Binder design against Dienelactone hydrolase domain-containing protein

Target sequence: MASVQKVDFLSKGIKVVGDLFLPAGYSPNAKYPAVIIAHPMTGVKEQAPLVYAKVLAPAGFICLTFDAAYQGESEGQPRYLEDPAQRSEDVRSGVTYLSLRKDVDPERIGAIGVCASGGYVPFAAQTDHRIKAVATQSIKAANEARITEAIGQPAPVNPALPPTIEDIPPEYPPIVKELAEYYKTPRGHQDRAPGLFATRSADLLANFDAYAFNYLIAPRPLLMIAGADAGTKFYSEDAIKAAKEPKELFIIKGRDHAALYDNATESGPKLLDFFKKNL

Starting binder sequence: ETRRERQLRMFEKAAAAARDFLEHGSRALAEKLSPGEKFLYDFSVGMLQVLGDLSARRLMELYEMIIAMV

Folding the sequences together gives this model.
């Protein structure tokens, strides 16, 4: 029912490409609440963000999904760089794009971060008060300090997952097989998401502390969603401790980490209620 | 022995092979790795080249961090 338009915007000089989902019954003369939705590391806008845009847009939200800088259809070199500072800026720049549209109410903009973006979205919202409601799914938290020198040449890349699902031994964390079954099968496969990251990303990620100042989101509401069977659930538990009220940790029985990427049976209605109440 | 302790031993084997390759140009240890160990070897080569000398436990922790973001 919602129409979709390809859009772009600049993020620190990098062209970011997104899809804008217009709500059912769209009138260009109305002002709508809006939600920006950010994808996992190695992902693209056609994976988890599309699932949640399809939940929210029919309910009256303008939704913006996008490929982060260095990923998918977005520009930026080297390819596949995971730079938390840039990824957080992509969220801020997407909010700027939304706030300048005549069909968006700038006082009613929210954000969803999936997995890695469950760090980047709250991080951006800690200081960018144009984001009025913050939600995450299946997040991570880590901080290790090391600074990487700038590189002006093509960086080497690493795959995030083993090439063959059958060769994943039981010694690996269970999340590895969960993600491979999503990304490497028709369930989640996308040609523009080859499962690669620039090797230097590891240093940038190790230097990133998403939640040290998570209490700065309050009094804006924060919702964190995690599967009860997710090996990553404790990251959401730890991140919610760093925040102040109003906050909610919503645990979904019977779901692992990757389930929430394409199964919105429980998370969809929860996110919808959250944004209807708070935007 | 826990799953994570067995995982650490896989990283120890992969890291030793990665250091042998980076320090000596030798693939002798890498050729003996199982497919699952070979992936960790490739990961370890990348990390050691970019981040410097890291323990097998640190390499394991980095992989755990990265995979949790995917």
């Amino acid at each position: 029912m919602a129409s979709v338009q390809k859009v772009d915007f600049l993020s620190k000089g990098i062209k970011v490409v997104g899809d804008l989902f217009l709500p059912a019954g769209y009138s260009p003369n109305a002002k709508y609440p809006a939600v920006i939705i950010a994808h996992p590391m190695t992902g693209v806008k056609e994976q988890a963000p599309l699932v949640y845009a399809k939940v929210l847009a029919p309910a009256g939200f303008i939704c913006l999904t996008f490929d982060a800088a260095y990923q998918g259809e977005s520009e930026g070199q080297p390819r596949y760089l995971e730079d938390p500072a840039q990824r957080s800026e992509d969220v801020r720049s997407g909010v700027t794009y939304l706030s300048l549209r005549k069909d968006v109410d700038p006082e009613r903009i929210g954000a969803i971060g999936v997995c890695a973006s469950g760090g980047y979205v709250p991080f951006a919202a800690q200081t960018d008060h144009r984001i009025k409601a913050v939600a995450t799914q299946s997040i991570k938290a880590a901080n290790e300090a090391r600074i990487t020198e700038a590189i002006g040449q093509p960086a080497p890349v690493n795959p995030a997952l083993p090439p063959t699902i059958e060769d994943i031994p039981p010694e690996y964390p269970p999340i590895v097989k969960e993600l491979a079954e999503y990304y490497k099968t028709p369930r989640g496969h996308q040609d523009r998401a080859p499962g690669l990251f620039a090797t230097r990303s590891a240093d940038l990620l190790a230097n990133f502390d998403a939640y040290a100042f998570n209490y700065l989101i309050a009094p804006r509401p924060l919702l964190m969603i995690a599967g009860a069977d997710a090996g990553t659930k404790f990251y959401s538990e730890d991140a919610i401790k760093a925040a102040k009220e109003p906050k909610e940790l919503f645990i979904i029985k019977g779901r692992d980490h990757a389930a929430l990427y394409d199964n919105a049976t429980e998370s969809g209605p929860k996110l919808l209620d959250f944004f209807k109440k708070n935007l | 022995e826990t799953r994570r302790e067995r995982q650490l031993r896989m990283f120890e084997k992969a890291a030793a092979a990665a250091r042998d390759f980076l320090e000596h140009g030798s693939r002798a240890l890498a050729e003996k790795l199982s497919p699952g160990e070979k992936f960790l070897y490739d990961f370890s080569v990348g990390m050691l080249q970019v981040l410097g000398d890291l323990s097998a436990r640190r390499l394991m922790e980095l992989y755990e961090m990265i995979i949790a973001m995917v």

Every structure and binding outcome described here is computed, not measured.

1. Q: The starting binder is the first parent sequence. Its R3 hydrogen-bonds to the backbone of target E171, while P35 meets target D167 and L51 meets target D203. What do R3->P, P35->S and L51->S do? A: The variant is expected to be a weaker binder and is dropped. S35 hydrogen-bonds to target D167 and S51 shifts to target I147, but P3 only grazes E171. Losing arginine's reach and hydrogen bond may outweigh the gains.

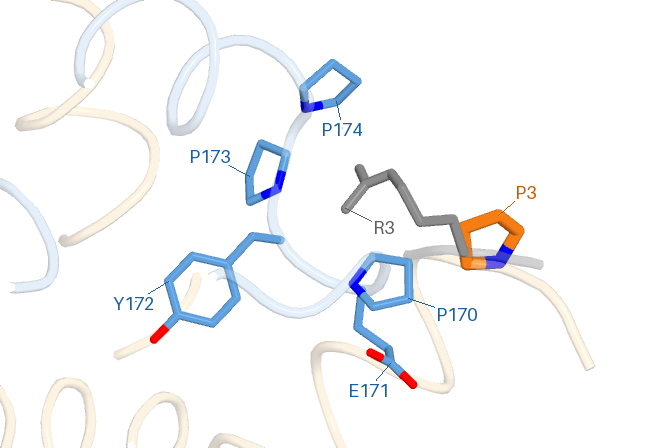
R3->P beside target E171 and Y172, with the old side chain gray, the new one orange and target residues blue. These views use one predicted model apiece and draw its polar contacts as dashes; the text follows the consensus of the predictions, so the two can differ.

2. Q: Binder Q7, in helix 1, touches target P173. In helix 2, F39 lies along target P159 to P162 and Y172, and M47 meets target F197 and A202. How do Q7->F, F39->H and M47->F fare? A: This variant is more likely to bind, by the model, and becomes the parent sequence. F7 adds target E171 and Y172, F47 adds target N158 and T199, and H39 keeps most of the old contacts. Broader aromatic coverage may help, though no change is tested alone.

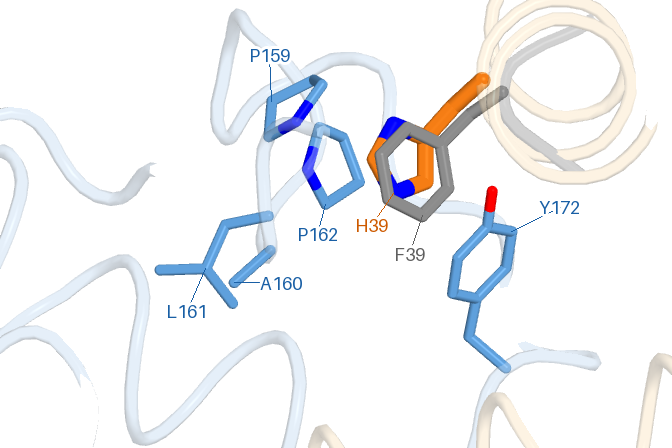
F39->H beside target P159, L161, P162 and Y172.

3. Q: Binder F7 covers target E171 to P173. In helix 3, I66 meets target M41, F197 and A202, and M69 reaches target M41, A116, K140 and L205. What follows from F7->M, I66->R and M69->Q? A: A much weaker binder is expected, and the parent stays. R66 hydrogen-bonds to the backbone of target A160, but M7 loses P173 and Q69 loses A116 and L205. Putting charged and polar groups into largely nonpolar surroundings is probably costly.

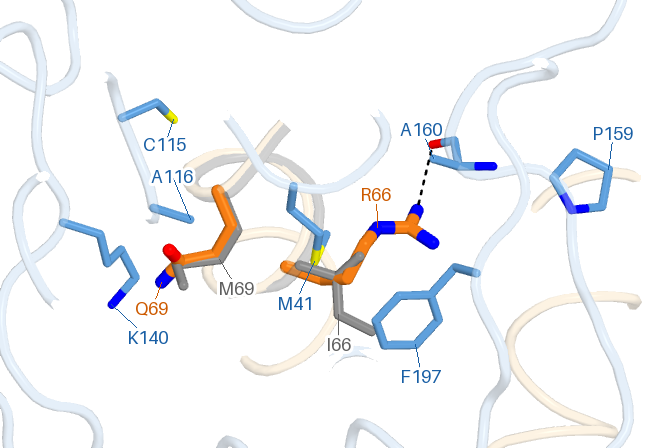
M69->Q and I66->R near target M41, A116, K140 and F197.

4. Q: Binder M10 touches target P169 and E171, D42 skims target N158, and I66 spans target M41, F197 and A202. What about M10->F, D42->G and I66->V? A: By the model, the variant is less likely to bind, so it is set aside. F10 and G42 keep the same partners, while the shorter V66 no longer reaches A202. Looser packing could be responsible, as could glycine's tendency to destabilize a helix.

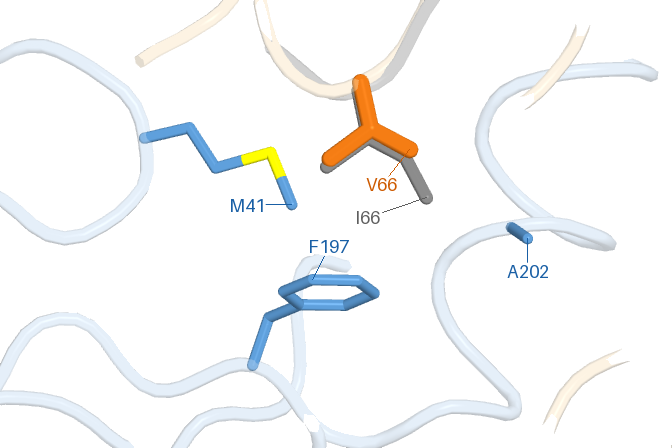
I66->V beside target M41, F197 and A202.

5. Q: In binder helix 2, H39 sits against target P159, L161, P162 and Y172, L40 also meets Y172, and Q49 brushes target I151. How does the binder respond to H39->Y, L40->F and Q49->I? A: It is expected to be far weaker, and the changes are discarded. Y39 hydrogen-bonds to the target backbone from P159 to L161, while F40 and I49 keep their old partners. Binder Y63 loses Y172, perhaps through crowding, but the contacts do not explain so large a decline.

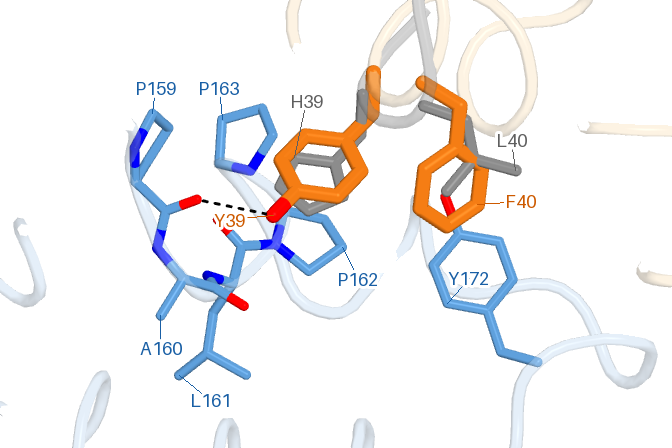
H39->Y and L40->F near target P159, L161 and Y172.

6. Q: Binder F47 covers target N158, F197, T199 and A202, and L51 meets target I147 and A150. The terminal V70 touches target L179 and Y183, with backbone hydrogen bonds to target Y183 and Y261. Where do F47->Q, L51->W and V70->W lead? A: To a variant expected to bind more weakly, which is not kept. W51 reaches target A202 and D203, and W70 hydrogen-bonds to target M41 and T42. Q47, however, trades its packing for hydrogen bonds, which may be a poor exchange beside the nonpolar F197.

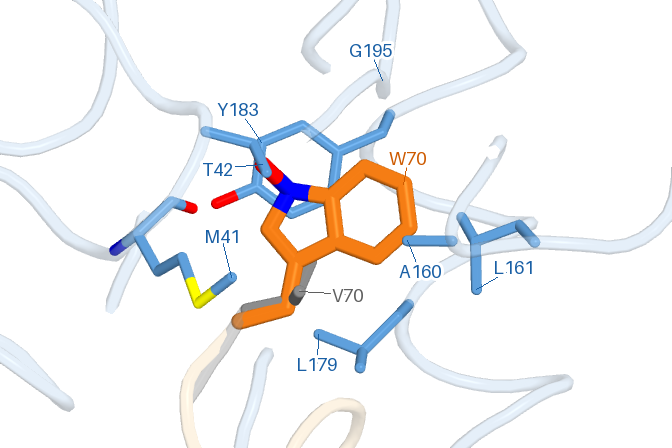
V70->W among target M41, T42, L179 and Y183.

7. Q: Binder M10 rests against target P169 and E171, G46 lies just within reach of target P156, N158 and T199, and V70 meets target L179 and Y183. What is the effect of M10->G, G46->Y and V70->A? A: Binding becomes much less likely, by the model, and the parent stands. G10 loses regular contact, and A70 keeps only its backbone hydrogen bonds. Y46 meets T199, while neighboring F47 loses target N158 and F197. Lost side-chain packing and a displaced F47 are plausible causes.

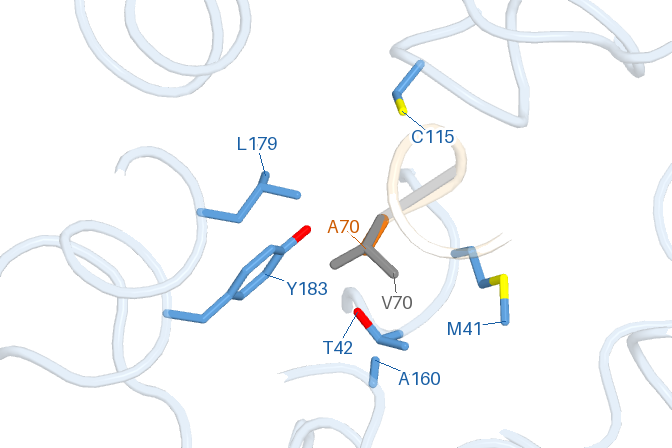
V70->A near target L179 and Y183.

8. Q: Binder F7 covers target E171 to P173, H39 lies by target P159, L161, P162 and Y172, and I67 meets target L161, I175, V176 and L179. What happens with F7->Q and H39->F, both starting residues, plus I67->V? A: The expected result is a weaker binder, so nothing carries forward. F39 keeps histidine's partners, but Q7 retains only P173, and V67 only I175 and V176. Reduced coverage at either position could contribute.

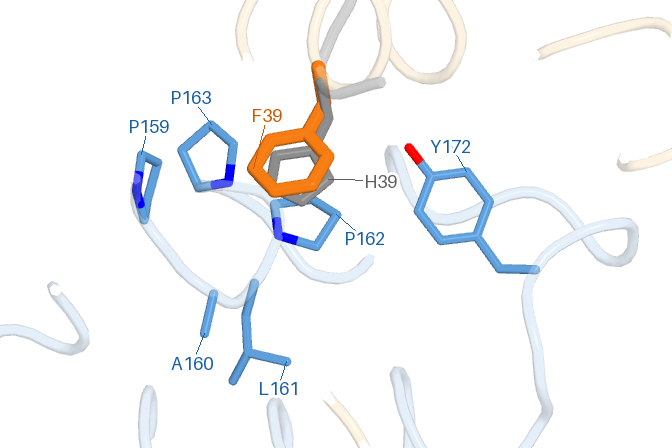
H39->F beside target P159, L161, P162 and Y172.

9. Q: The backbone of binder G36 hydrogen-bonds to target Y172, A68 touches target K140, and V70 lies against target L179 and Y183. How do G36->N, A68->I and V70->D turn out? A: The variant is far less likely to bind, by the model, and is dropped. N36 adds a hydrogen bond to the backbone of target D167, I68 reaches target Y235, and D70 hydrogen-bonds to target T42 and Y183. These gains may not repay the cost of tucking a charge beside L179, and binder H39 also loses Y172.

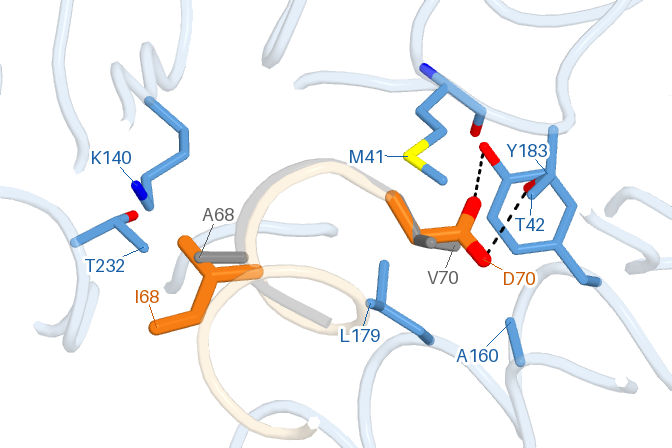
V70->D and A68->I near target T42, K140, L179 and Y183.

10. Q: Binder R3 runs along target E171 to P174 and hydrogen-bonds to the E171 backbone. R58 grazes target I147, which L62 contacts more fully. What comes of R3->Y, R58->H and L62->M? A: The parent is retained, as this variant is expected to be a weaker binder. M62 adds target A202, H58 falls out of contact, and Y3 loses E171. As with proline at position 3, the missing hydrogen bond may matter.

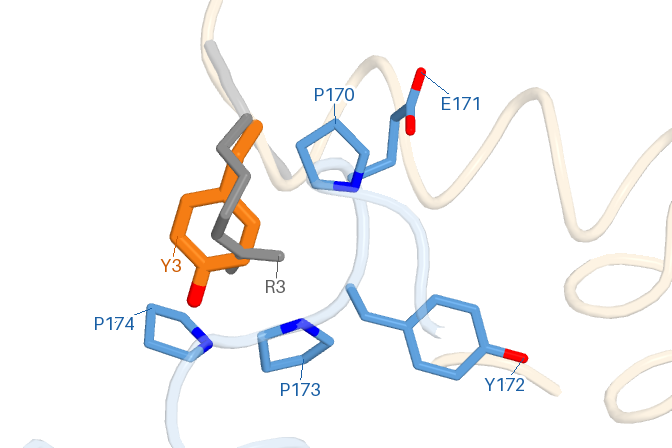
R3->Y beside target E171, Y172, P173 and P174.

11. Q: Binder P35 touches target D167, R58 skims target I147, and A68 sits against target K140. What do P35->K, R58->Y and A68->V bring? A: The model makes binding much less likely, and the variant is discarded. It cannot be placed reliably on the target, so no contacts can explain the result. Both variants with a branched residue at 68 fare poorly, which may reflect limited room or lower helix propensity.

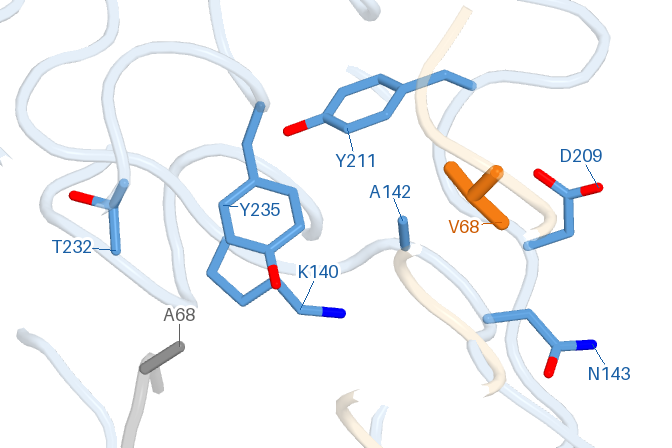
A68->V near target K140, T232 and Y235, with the variant laid onto the parent's pose.

12. Q: Binder R3 hydrogen-bonds to the backbone of target E171, Q49 brushes target I151, and Y63 lies against target Y172 and V176. How about R3->H, Q49->R and Y63->A? A: This binder is expected to be much weaker and is not kept. H3 hydrogen-bonds to the backbone of target P170 but loses arginine's packing, and R49 stays peripheral. A63 has no lasting contact, and nearby I67 loses target L161 and L179. Removing the ring at 63 may loosen the whole patch.

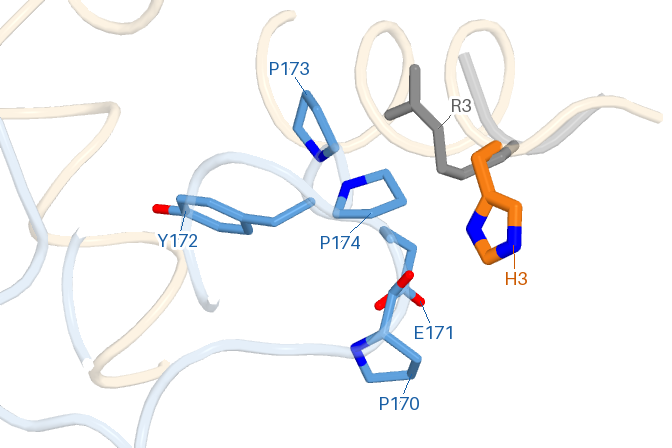
R3->H beside target P170, E171 and Y172.

13. Q: Binder R6 touches target E171, F43 meets target F197, and Y63 meets target Y172 and V176. What results from R6->K, F43->Y and Y63->L? A: The variant is less likely to bind, by the model, leaving the parent in place. K6 keeps E171, but Y43 only grazes target N158 and L63 only grazes target A160. Binder I67 again loses target L161 and L179, suggesting that leucine, like alanine, cannot replace the tyrosine's support.

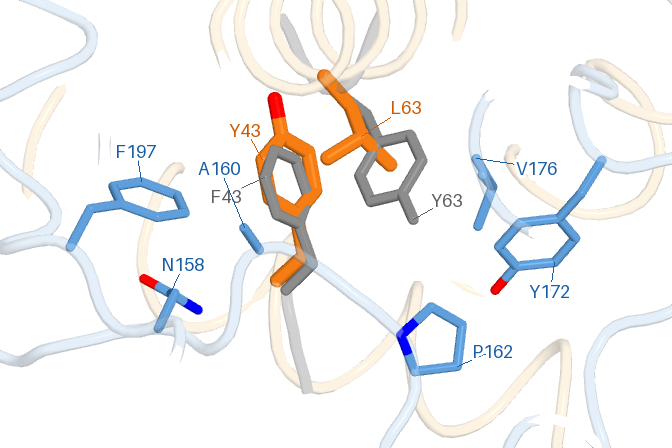
Y63->L and F43->Y near target N158, Y172, V176 and F197.

14. Q: Binder R19 makes no regular target contact, I67 meets target L161, I175, V176 and L179, and V70 meets target L179 and Y183. What do R19->Q, I67->V and V70->I do? A: The variant is about as likely to bind, by the model, and the parent stays. Q19 remains out of contact and V67 keeps only V176, while I70 adds target M41, T42, A160 and L161. The larger terminal residue may offset the smaller one at 67.

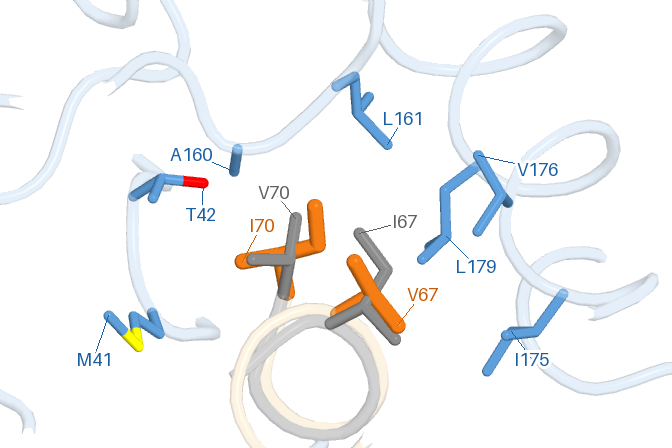
V70->I and I67->V among target M41, L161, V176 and L179.

15. Q: Binder V50 touches target P156 and T199 and shares a backbone hydrogen bond with target I151. L51 meets target I147 and A150, and I67 meets target L161, I175, V176 and L179. How do V50->Y, L51->N and I67->V fare? A: The variant is expected to be a stronger binder and becomes the parent sequence. Y50 loses the hydrogen bond but spans A150, P156 and T199, N51 moves to target T148, and V67 keeps only V176. Since V67 also appears in weaker and unchanged variants, the gain plausibly comes from positions 50 and 51, whose effects cannot be separated.

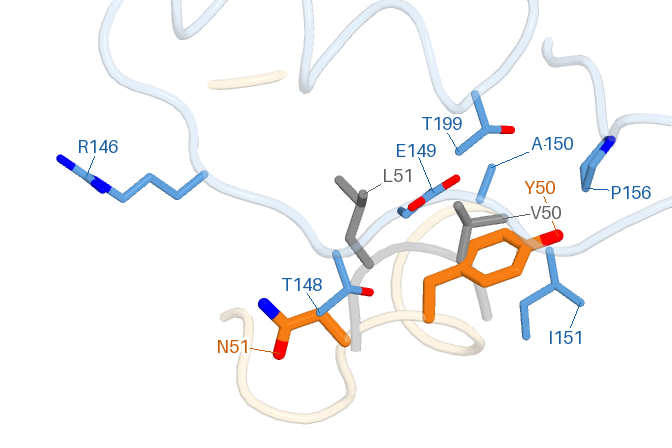
V50->Y and L51->N near target T148, A150, P156 and T199.

16. Q: Binder F7, H39 and L40 all touch target Y172, with F7 also covering target E171 and P173, and H39 target P159, L161 and P162. What follows from F7->L, H39->M and L40->E? A: A far weaker binder is expected, and the changes are dropped. E40 hydrogen-bonds to Y172, and binder R6 forms a salt bridge with E171. However, L7 loses P173, M39 loses L161, and binder G36 loses its backbone hydrogen bond to Y172. Disturbed packing around this tyrosine probably outweighs the polar gains.

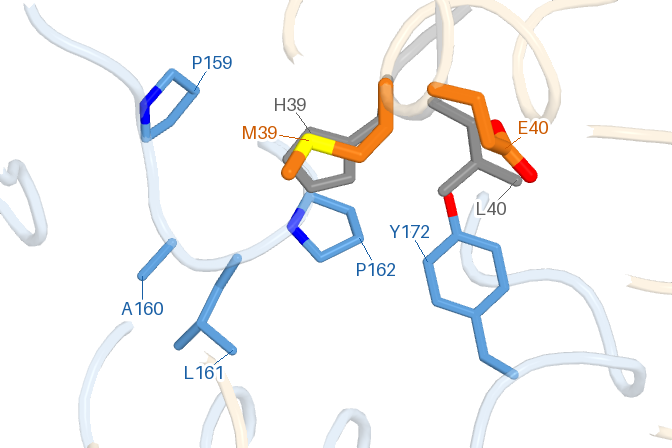
H39->M and L40->E beside target P159, L161, P162 and Y172.

The best design overall is variant 15, which carries Q7->F, F39->H, M47->F, V50->Y, L51->N and I67->V. Its modelled interface is confident, and it is expected to be a stronger binder than the starting design.

Final binder sequence: ETRRERFLRMFEKAAAAARDFLEHGSRALAEKLSPGEKHLYDFSVGFLQYNGDLSARRLMELYEMIVAMV

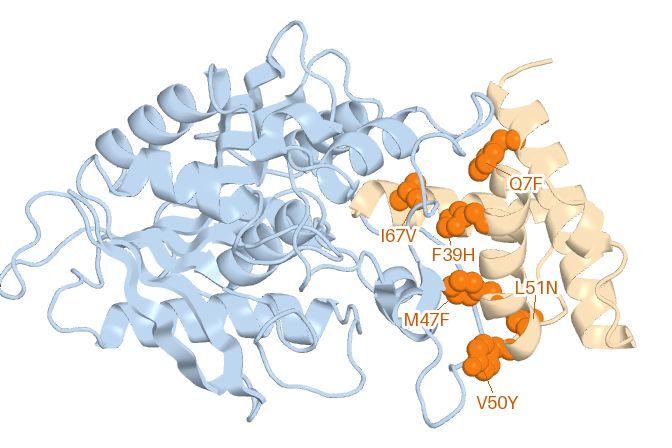
The final complex, with the target pale blue, the binder pale orange and side chains that differ from the start as orange spheres.

Because changes come in groups, preferences at single positions are inferences. Around target E171 to P174, the predictions favor binder R3 for its reach and hydrogen bond, and an aromatic ring at 7. Binder G36, H39, L40 and Y63 complete the enclosure of target Y172. Across target P156, F197, T199 and A202, the predictions favor the rings of binder F43, F47 and Y50, with polar N51 accommodated beside target T148.

At the binder's C-terminus, they favor nonpolar I66 and M69 against target M41, a small residue at 68, and valine or isoleucine at 67 and 70, with the terminal backbone hydrogen-bonded to target Y183 and Y261. They disfavor charges at 40, 66 and 70, glycine at helical positions 10 and 42, and trimming Y63 or V70. Extra hydrogen bonds repeatedly fail to improve predicted binding when nonpolar packing is lost along the way.